The target was the small oxygenase component of salicylate 5-hydroxylase.

Target sequence: MSTIPMVNFEIHMALSRLYADYALAVDSGQWDLWPEFFTEQCVYKLIPRENHERGFPLCTLSFTSKGMLKDRVYGIQETLYHDPYYQRHVVGAPVVRSVEGDRIHAEANYAVFRTKLDKASTVFNVGRYIDTIVLTPEGLKFAERLCVYDSEMIPNAIIYPI

Starting nanobody, numbered sequentially along the chain: QVQLQESGGGLVQPGGSLRLSCAASGFTSRIIDEYWVRQAPEKGLEWVSTIEIYEGEIYYKDSVKGRFTVSRDNAKNTLYLQMNSLKPEDAAQYYCATLVEEGYRLRDYRGQGTQVTVSS

Predicted complex (target, then binder):
């Protein structure tokens, strides 16, 4: 398979929409939508940059199916948790690295800001997405999303999706 | 498994004070937040206060700000709620609760509670 990236206007626009819709859904607290951006068999992981670069398997959070994403949503919605905060994604334009059949490998930078009640907005999590996206009858969906974040220190609890 | 035991409830006159304690044990997973919640007769659970374990930030329901103080003794693994200037509307069963991250799941645990009664 060629390693030359294939980017056409229609695919690029669809990817841009996917990335924007994901961020807006998560940032507006539409938790039931989050798992639906993924295929049934999927991977979603939060990984410190150093672990990713060194090939270490340890992740901050690791989900290996849509069912596990739904379980996280249940926890967000149904526990006694009462430390609400707003988050806001700022996501760079996705860059297609390769296309293999119906799979698109893409990357994008991200920054997530957090605002707690009565507090100034702060930088919460900064890194890049390393994504595998597939075309399905329902549109583009993530088969894999790796959130590789730059901080080597474990931040405050990452409750909402990145 | 996390186990929580509240104590320190009792009968107090309006304007009085009580200190509630919550002794915790069985921590094998990452604790995110500890809470105080309360339940008056025939009412649902009402959030009172939260302490974030990692950053140490403390939040209060508006109706208790300035009267209630949360603190934690890390050596004893015990959460406290100092309640001053108690009012009849503060009468309730008080529970401590813990939000825990177990792998990819969020779970909460709650103790059995301790009763606070404020006589008029």
């Amino acid at each position: 398979m060629s390693t030359i990236p294939m980017v056409n206007f229609e695919i690029h626009m669809a990817l841009s929409r996917l990335y924007a819709d994901y961020a807006l859904a998560v940032d507006s607290g539409q938790w039931d939508l989050w798992p639906e951006f993924f295929t049934e068999q999927c991977v979603y992981k939060l990984i410190p940059r150093e672990n990713h670069e060194r090939g270490f398997p340890l992740c901050t959070l690791s989900f290996t199916s849509k069912g596990m994403l739904k379980d996280r949503v249940y926890g967000i919605q149904e526990t006694l948790y009462h430390d609400p905060y707003y988050q806001r994604h700022v996501v760079g334009a996705p860059v297609v690295r390769s296309v293999e059949g119906d799979r698109i490998h893409a990357e994008a930078n991200y920054a997530v800001f957090r605002t707690k009640l009565d507090k100034a907005s702060t930088v919460f999590n900064v890194g890049r997405y390393i994504d595998t996206i597939v075309l399905t009858p329902e549109g583009l969906k993530f088969a894999e999303r790796l959130c590789v974040y730059d901080s080597e220190m474990i931040p405050n609890a990452i409750i909402y999706p990145i | 498994q996390v186990q929580l035991q509240e104590s320190g409830g009792g009968l107090v006159q309006p304007g009085g004070s009580l200190r509630l304690s919550c002794a915790a044990s069985g921590f094998t997973s990452r604790i995110i937040d500890e809470y105080w919640v309360r339940q008056a007769p025939e009412k649902g659970l009402e959030w009172v206060s939260t302490i974030e374990i990692y950053e140490g930030e403390i939040y209060y329901k508006d109706s208790v700000k300035g009267r209630f103080t949360v603190s934690r003794d890390n050596a004893k693994n015990t959460l406290y709620l100092q309640m001053n200037s108690l009012k009849p509307e503060d009468a309730a069963q008080y529970y401590c609760a813990t939000l825990v991250e177990e792998g990819y799941r969020l779970r909460d645990y709650r103790g059995q509670g301790t009763q606070v009664t404020v006589s008029s």

All structures and binding outcomes described here came from computation, and none was measured.

The first mutant combined Arg30Trp and Ile32Met in CDR1 and was a far poorer predicted binder than the starting design, which served as the reference. Ile32 had rested against the target's Ala157 and Ile159, while Arg30 only grazed Ala157. The mutant could not be placed reliably on the target, so its contacts offered no explanation, and neither mutation could be blamed alone.

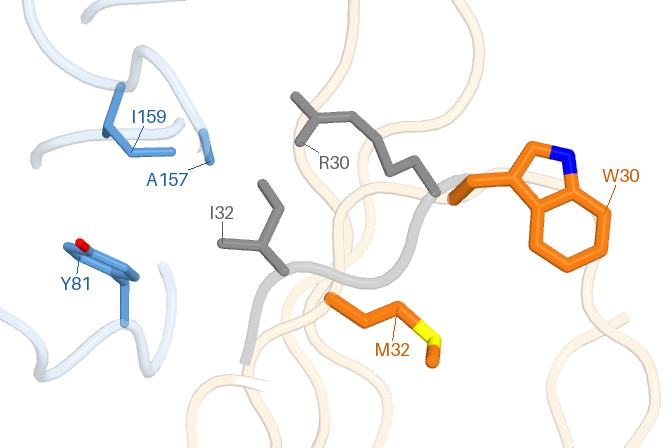
Arg30Trp and Ile32Met are overlaid on the reference pose, with old side chains gray, new ones orange, and target Tyr81, Ala157 and Ile159 blue. Here and below, any dashes link polar atoms that lie close in one sampled model; the text counts only contacts that most of the models share.

Arg105Leu, in CDR3, gave a comparable predicted binder and was not kept. Arginine had formed a salt bridge with the target's Asp71, and leucine still lay against that residue without the charge pairing. Two CDR2 contacts also disappeared. The bridge apparently added little, as often happens when water competes for charged groups.

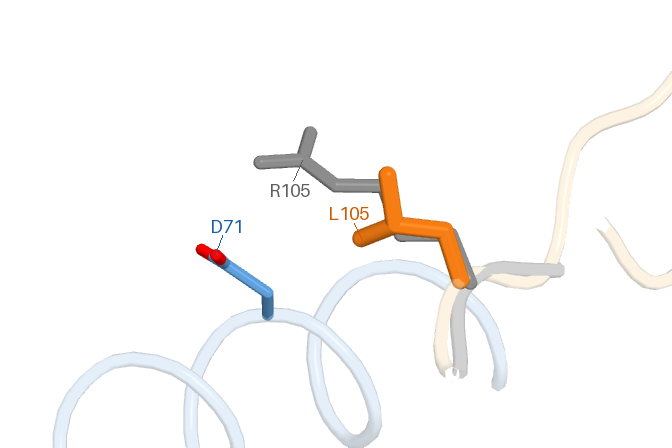
Arg105Leu is shown beside target Asp71.

The CDR3 mutant Leu106Ile was a poorer predicted binder. Leucine had nestled among the target's helical residues Arg72, Gly75 and Ile76 and its loop residue Ile159. No reliable pose emerged with isoleucine, which is the same size but branches closer to the backbone, suggesting that this site was sensitive to shape.

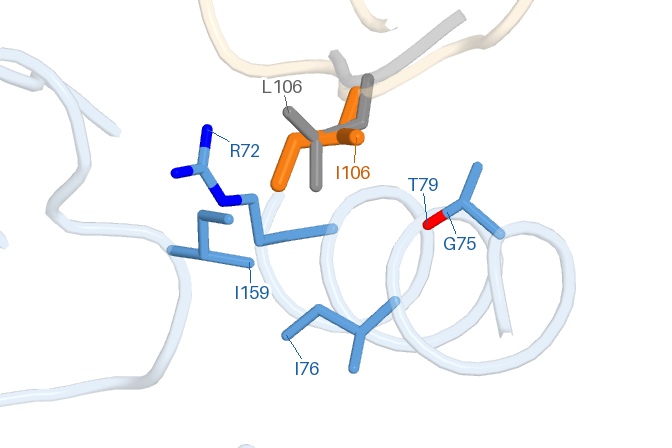
Leu106Ile is shown among target Arg72, Gly75, Ile76 and Ile159.

Tyr104Leu, also in CDR3, produced a poorer predicted binder. Tyrosine had touched the target's Phe63, Met68 and Asp71 and hydrogen-bonded to Asp71. Leucine kept the Phe63 and Met68 contacts and the backbone hydrogen bond to Arg72, and it reached Ser62, but it lost Asp71. The missing ring or hydroxyl probably accounted for the decline.

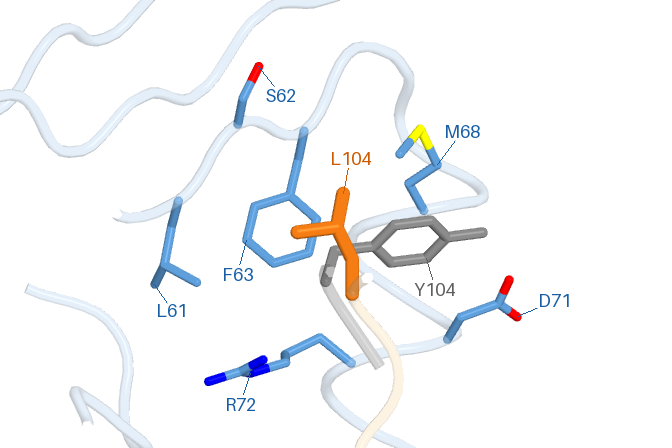
Tyr104Leu is shown with target Ser62, Phe63, Met68, Asp71 and Arg72.

Pairing Asp33Tyr in CDR1 with Arg105Leu yielded a better predicted binder, which became the reference. Asp33 had touched the target's Tyr81 but sat near the like charge of Asp83. Tyrosine kept the Tyr81 contact, hydrogen-bonded to Asp83 and reached Ile159, although the binder's Glu52 and Glu55 lost their salt bridges to target Lys116. Since Arg105Leu alone had changed little, the gain likely came from Tyr33, which replaced repulsion with packing.

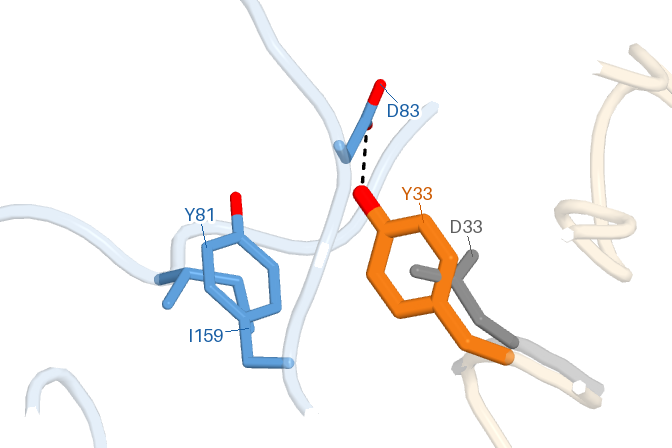
Asp33Tyr is shown with target Tyr81, Asp83 and Ile159.

With Glu52Gly in CDR2 and Tyr104Leu together, the nanobody was a far poorer predicted binder. Glu52 had no stable target contact in this reference, whereas Tyr104 lay against target Phe63, Met68 and Asp71. Tyr104Leu had already been costly, and glycine may have loosened CDR2 as well, but without a dependable pose this remained conjecture.

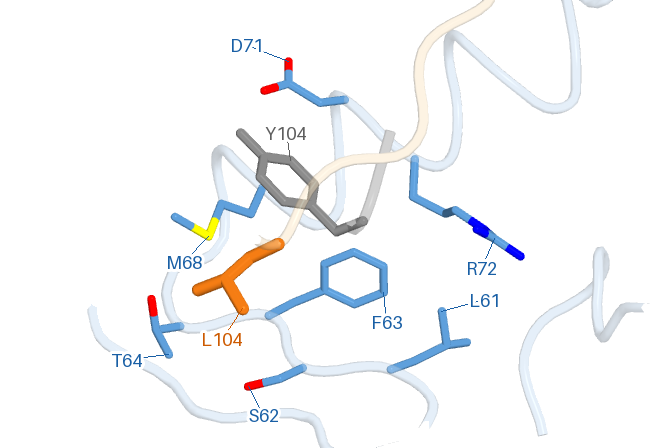
Tyr104Leu is shown near target Phe63, Met68, Asp71 and Arg72.

Glu101Gln in CDR3 made neither a better nor a poorer predicted binder, and the reference stood. Glutamine preserved the contact with target Leu61 and replaced the salt bridge to Arg72 with a hydrogen bond. A neutral polar partner seemed sufficient for that arginine.

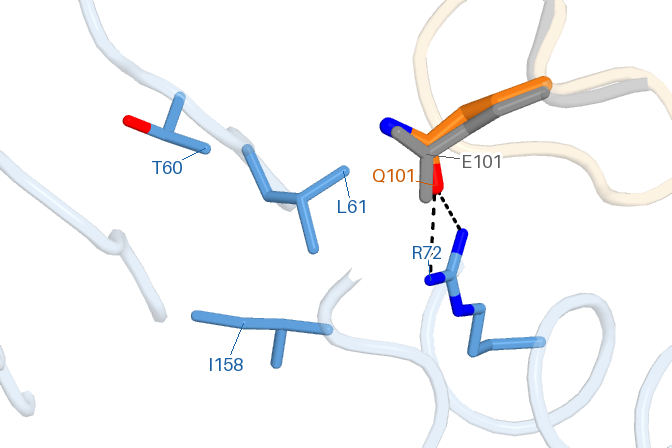
Glu101Gln is shown with target Leu61 and Arg72.

Asp108Thr, near the end of CDR3, gave a better predicted binder and was carried forward. Aspartate had touched the target's Thr79 and Leu80 and hydrogen-bonded to the Leu80 backbone. Threonine bonded to the Thr79 backbone instead and leaned on Tyr81, which the binder's framework Val37 now also met. The binder's Tyr33 moved from target Tyr81 and Asp83 to Leu80 and Pro84. A small uncharged side chain plausibly let this target loop settle more snugly.

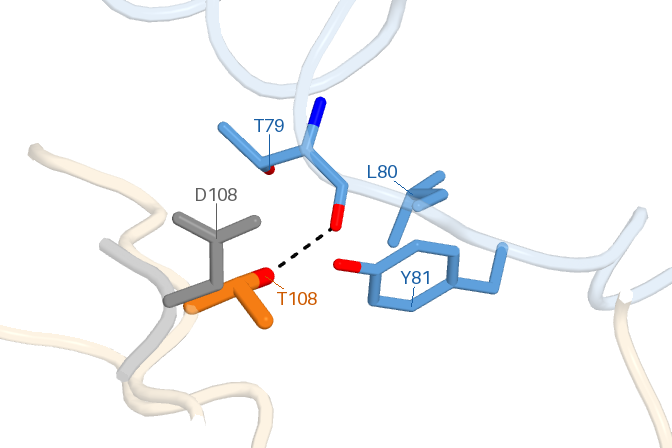
Asp108Thr is shown with target Thr79, Leu80 and Tyr81.

The next mutant carried Glu57Asp in CDR2 and Gly103Lys in CDR3. It was a better predicted binder, and both mutations entered the reference. Glu57 had paired with target Lys116, while the shorter aspartate bridged to both Lys116 and Lys119. Gly103 had brushed target Leu61 and Arg72, and lysine there found no lasting partner. The added salt bridge was a plausible explanation, but neither mutation was tested alone.

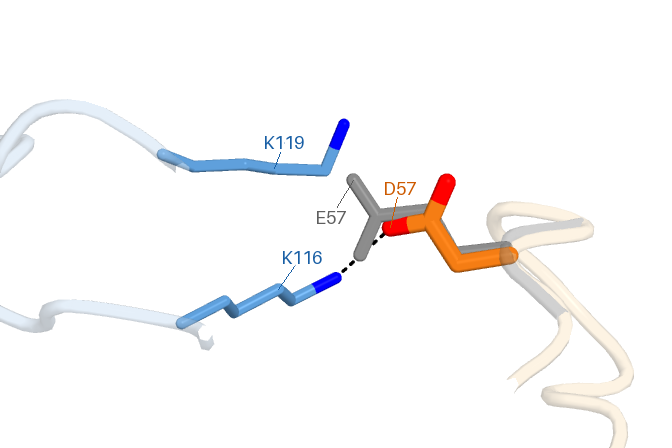
Glu57Asp is shown with target Lys116 and Lys119.

Leu106Tyr in CDR3 made the nanobody a far poorer predicted binder. Tyrosine retained contact with target Arg72, Ile76 and Ile159 and added hydrogen bonds to Arg72 and the Ile158 backbone. However, it lost Gly75, and the binder's Tyr35 lost its hydrogen bonds to target Tyr81 and His82. Like isoleucine, the ring probably fitted this site less well than leucine, and new local bonds did not compensate.

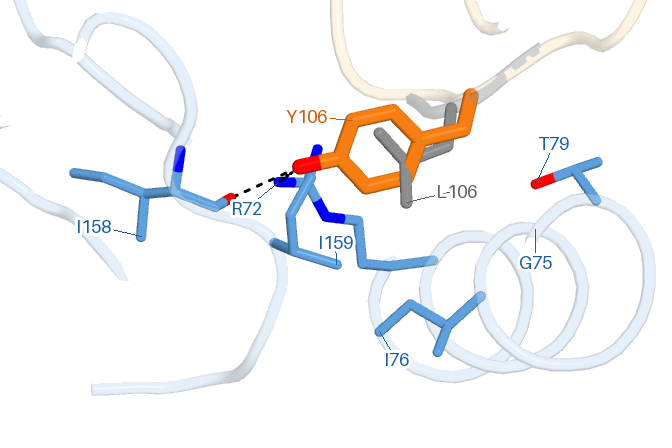
Leu106Tyr is shown among target Arg72, Gly75, Ile76, Ile158 and Ile159.

Ile32Asn in CDR1, combined with Arg107Ser in CDR3, resulted in a poorer predicted binder. Ile32 had covered target Ala157 and Ile159, and Arg107 had only skimmed Thr79. Neither replacement held a steady contact, and the binder's Tyr33 and Tyr35 also lost interactions. Removing hydrophobic packing at position 32 seemed the likelier cause, though the two mutations were not separated.

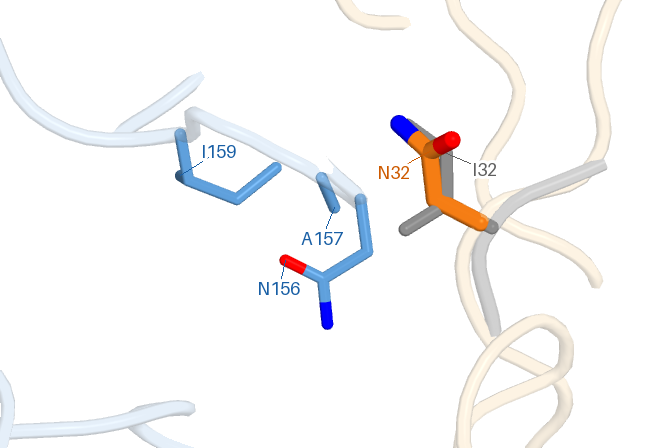
Ile32Asn is shown near target Asn156, Ala157 and Ile159.

The mutant bearing Tyr33Trp in CDR1 and Thr50Asn in CDR2 was a much poorer predicted binder. Tryptophan kept target Leu80 and Pro84 and reached Tyr85, but gave up His82 and Ile159. Asparagine scarcely reached His82, where threonine had packed, and the binder's Tyr35 lost its hold there too. Together, the mutations appeared to dismantle the contacts around that histidine.

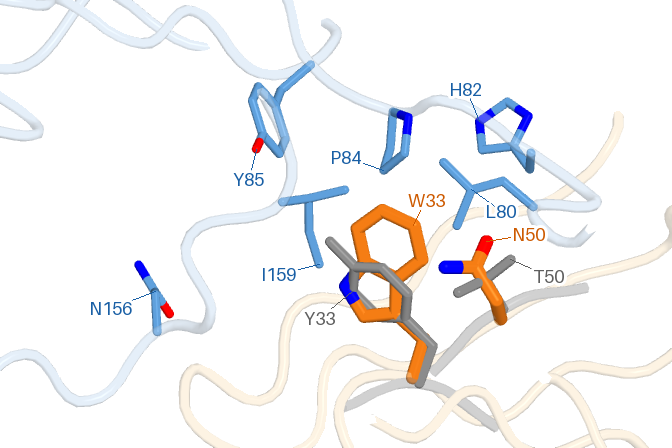
Tyr33Trp and Thr50Asn are shown with target Leu80, His82, Pro84, Tyr85 and Ile159.

Introducing Tyr35Leu in CDR1 and Glu55Asn in CDR2 gave a far poorer predicted binder. Tyr35 had lain against target Tyr81 and His82, hydrogen-bonding to the backbone of the first and to the second. Leucine, lacking a hydroxyl, kept only the Tyr81 packing. Glu55 had formed salt bridges with target Arg114 and Lys116, whereas asparagine merely brushed Lys116. Either loss, or both, could have driven the decline.

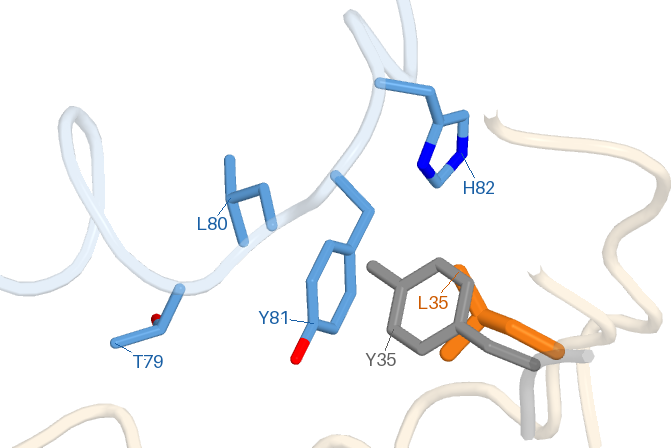
Tyr35Leu is shown with target Thr79, Leu80, Tyr81 and His82.

Ile32Leu in CDR1 left an essentially equivalent predicted binder and was not adopted. Leucine made only light contact with target Asn156, Ala157 and Ile159, while the binder's Tyr33 traded Leu80 for Ala157. The binder's Tyr35 lost its hydrogen bonds here too, which cautioned against treating those bonds as the whole explanation for other mutants.

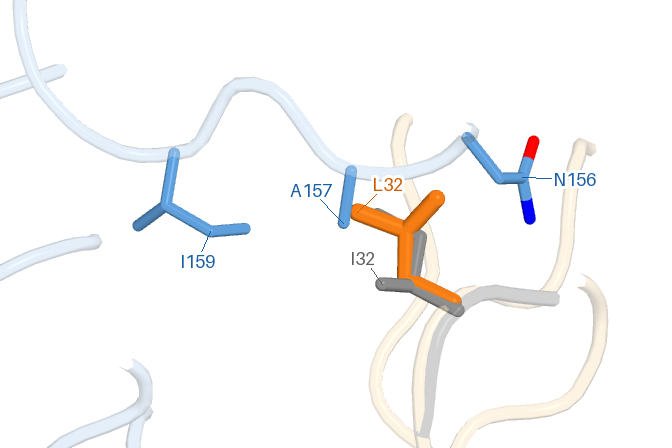
Ile32Leu is shown near target Asn156, Ala157 and Ile159.

Thr108Asp restored the original CDR3 residue and produced a poorer predicted binder. Aspartate touched target Thr79 and hydrogen-bonded to Tyr81, but lost threonine's bond to the Thr79 backbone and its packing against Tyr81. The binder's Tyr33 and Tyr35 also lost interactions with that loop. Threonine was thus preferred in both directions, perhaps because it offered a hydroxyl and a methyl group without a charge.

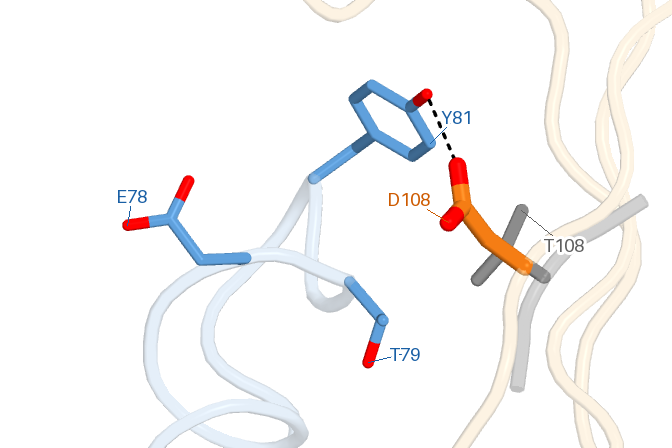
Thr108Asp is shown with target Glu78, Thr79 and Tyr81.

The best design overall carried Asp33Tyr, Glu57Asp, Gly103Lys, Arg105Leu and Asp108Thr. It was a far better predicted binder than the starting nanobody, and its interface was modelled with confidence.

Final sequence: QVQLQESGGGLVQPGGSLRLSCAASGFTSRIIYEYWVRQAPEKGLEWVSTIEIYEGDIYYKDSVKGRFTVSRDNAKNTLYLQMNSLKPEDAAQYYCATLVEEKYLLRTYRGQGTQVTVSS

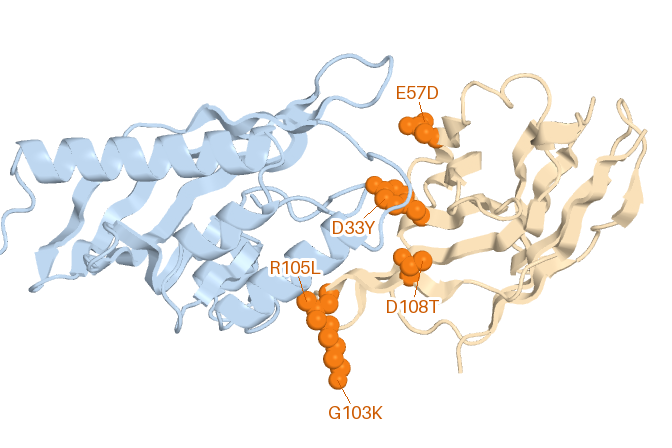
The whole final complex is shown with the target pale blue, the binder pale orange, and side chains that differ from the start as orange spheres.

The predictions favored a binder that surrounded the target's loop from Thr79 to Pro84 with aromatic and small uncharged side chains. On the binder, Tyr33 and Thr108 had the clearest support, joined by Tyr35, Val37, Trp47, Thr50 and Leu99. Acidic CDR2 residues at positions 52, 55 and 57 faced the target's basic patch of Arg114, Lys116 and Lys119.

Elsewhere, the predictions preferred leucine at binder position 106 against the target's helix and tyrosine at 104 beside target Phe63, and accepted isoleucine or leucine at 32 near target Ala157 and Ile159. Charge appeared dispensable at binder positions 101 and 105. The choices to avoid were aspartate at 33 or 108, leucine at 104, and isoleucine or tyrosine at 106, along with paired mutations that stripped contacts from the target's His82 or its basic patch.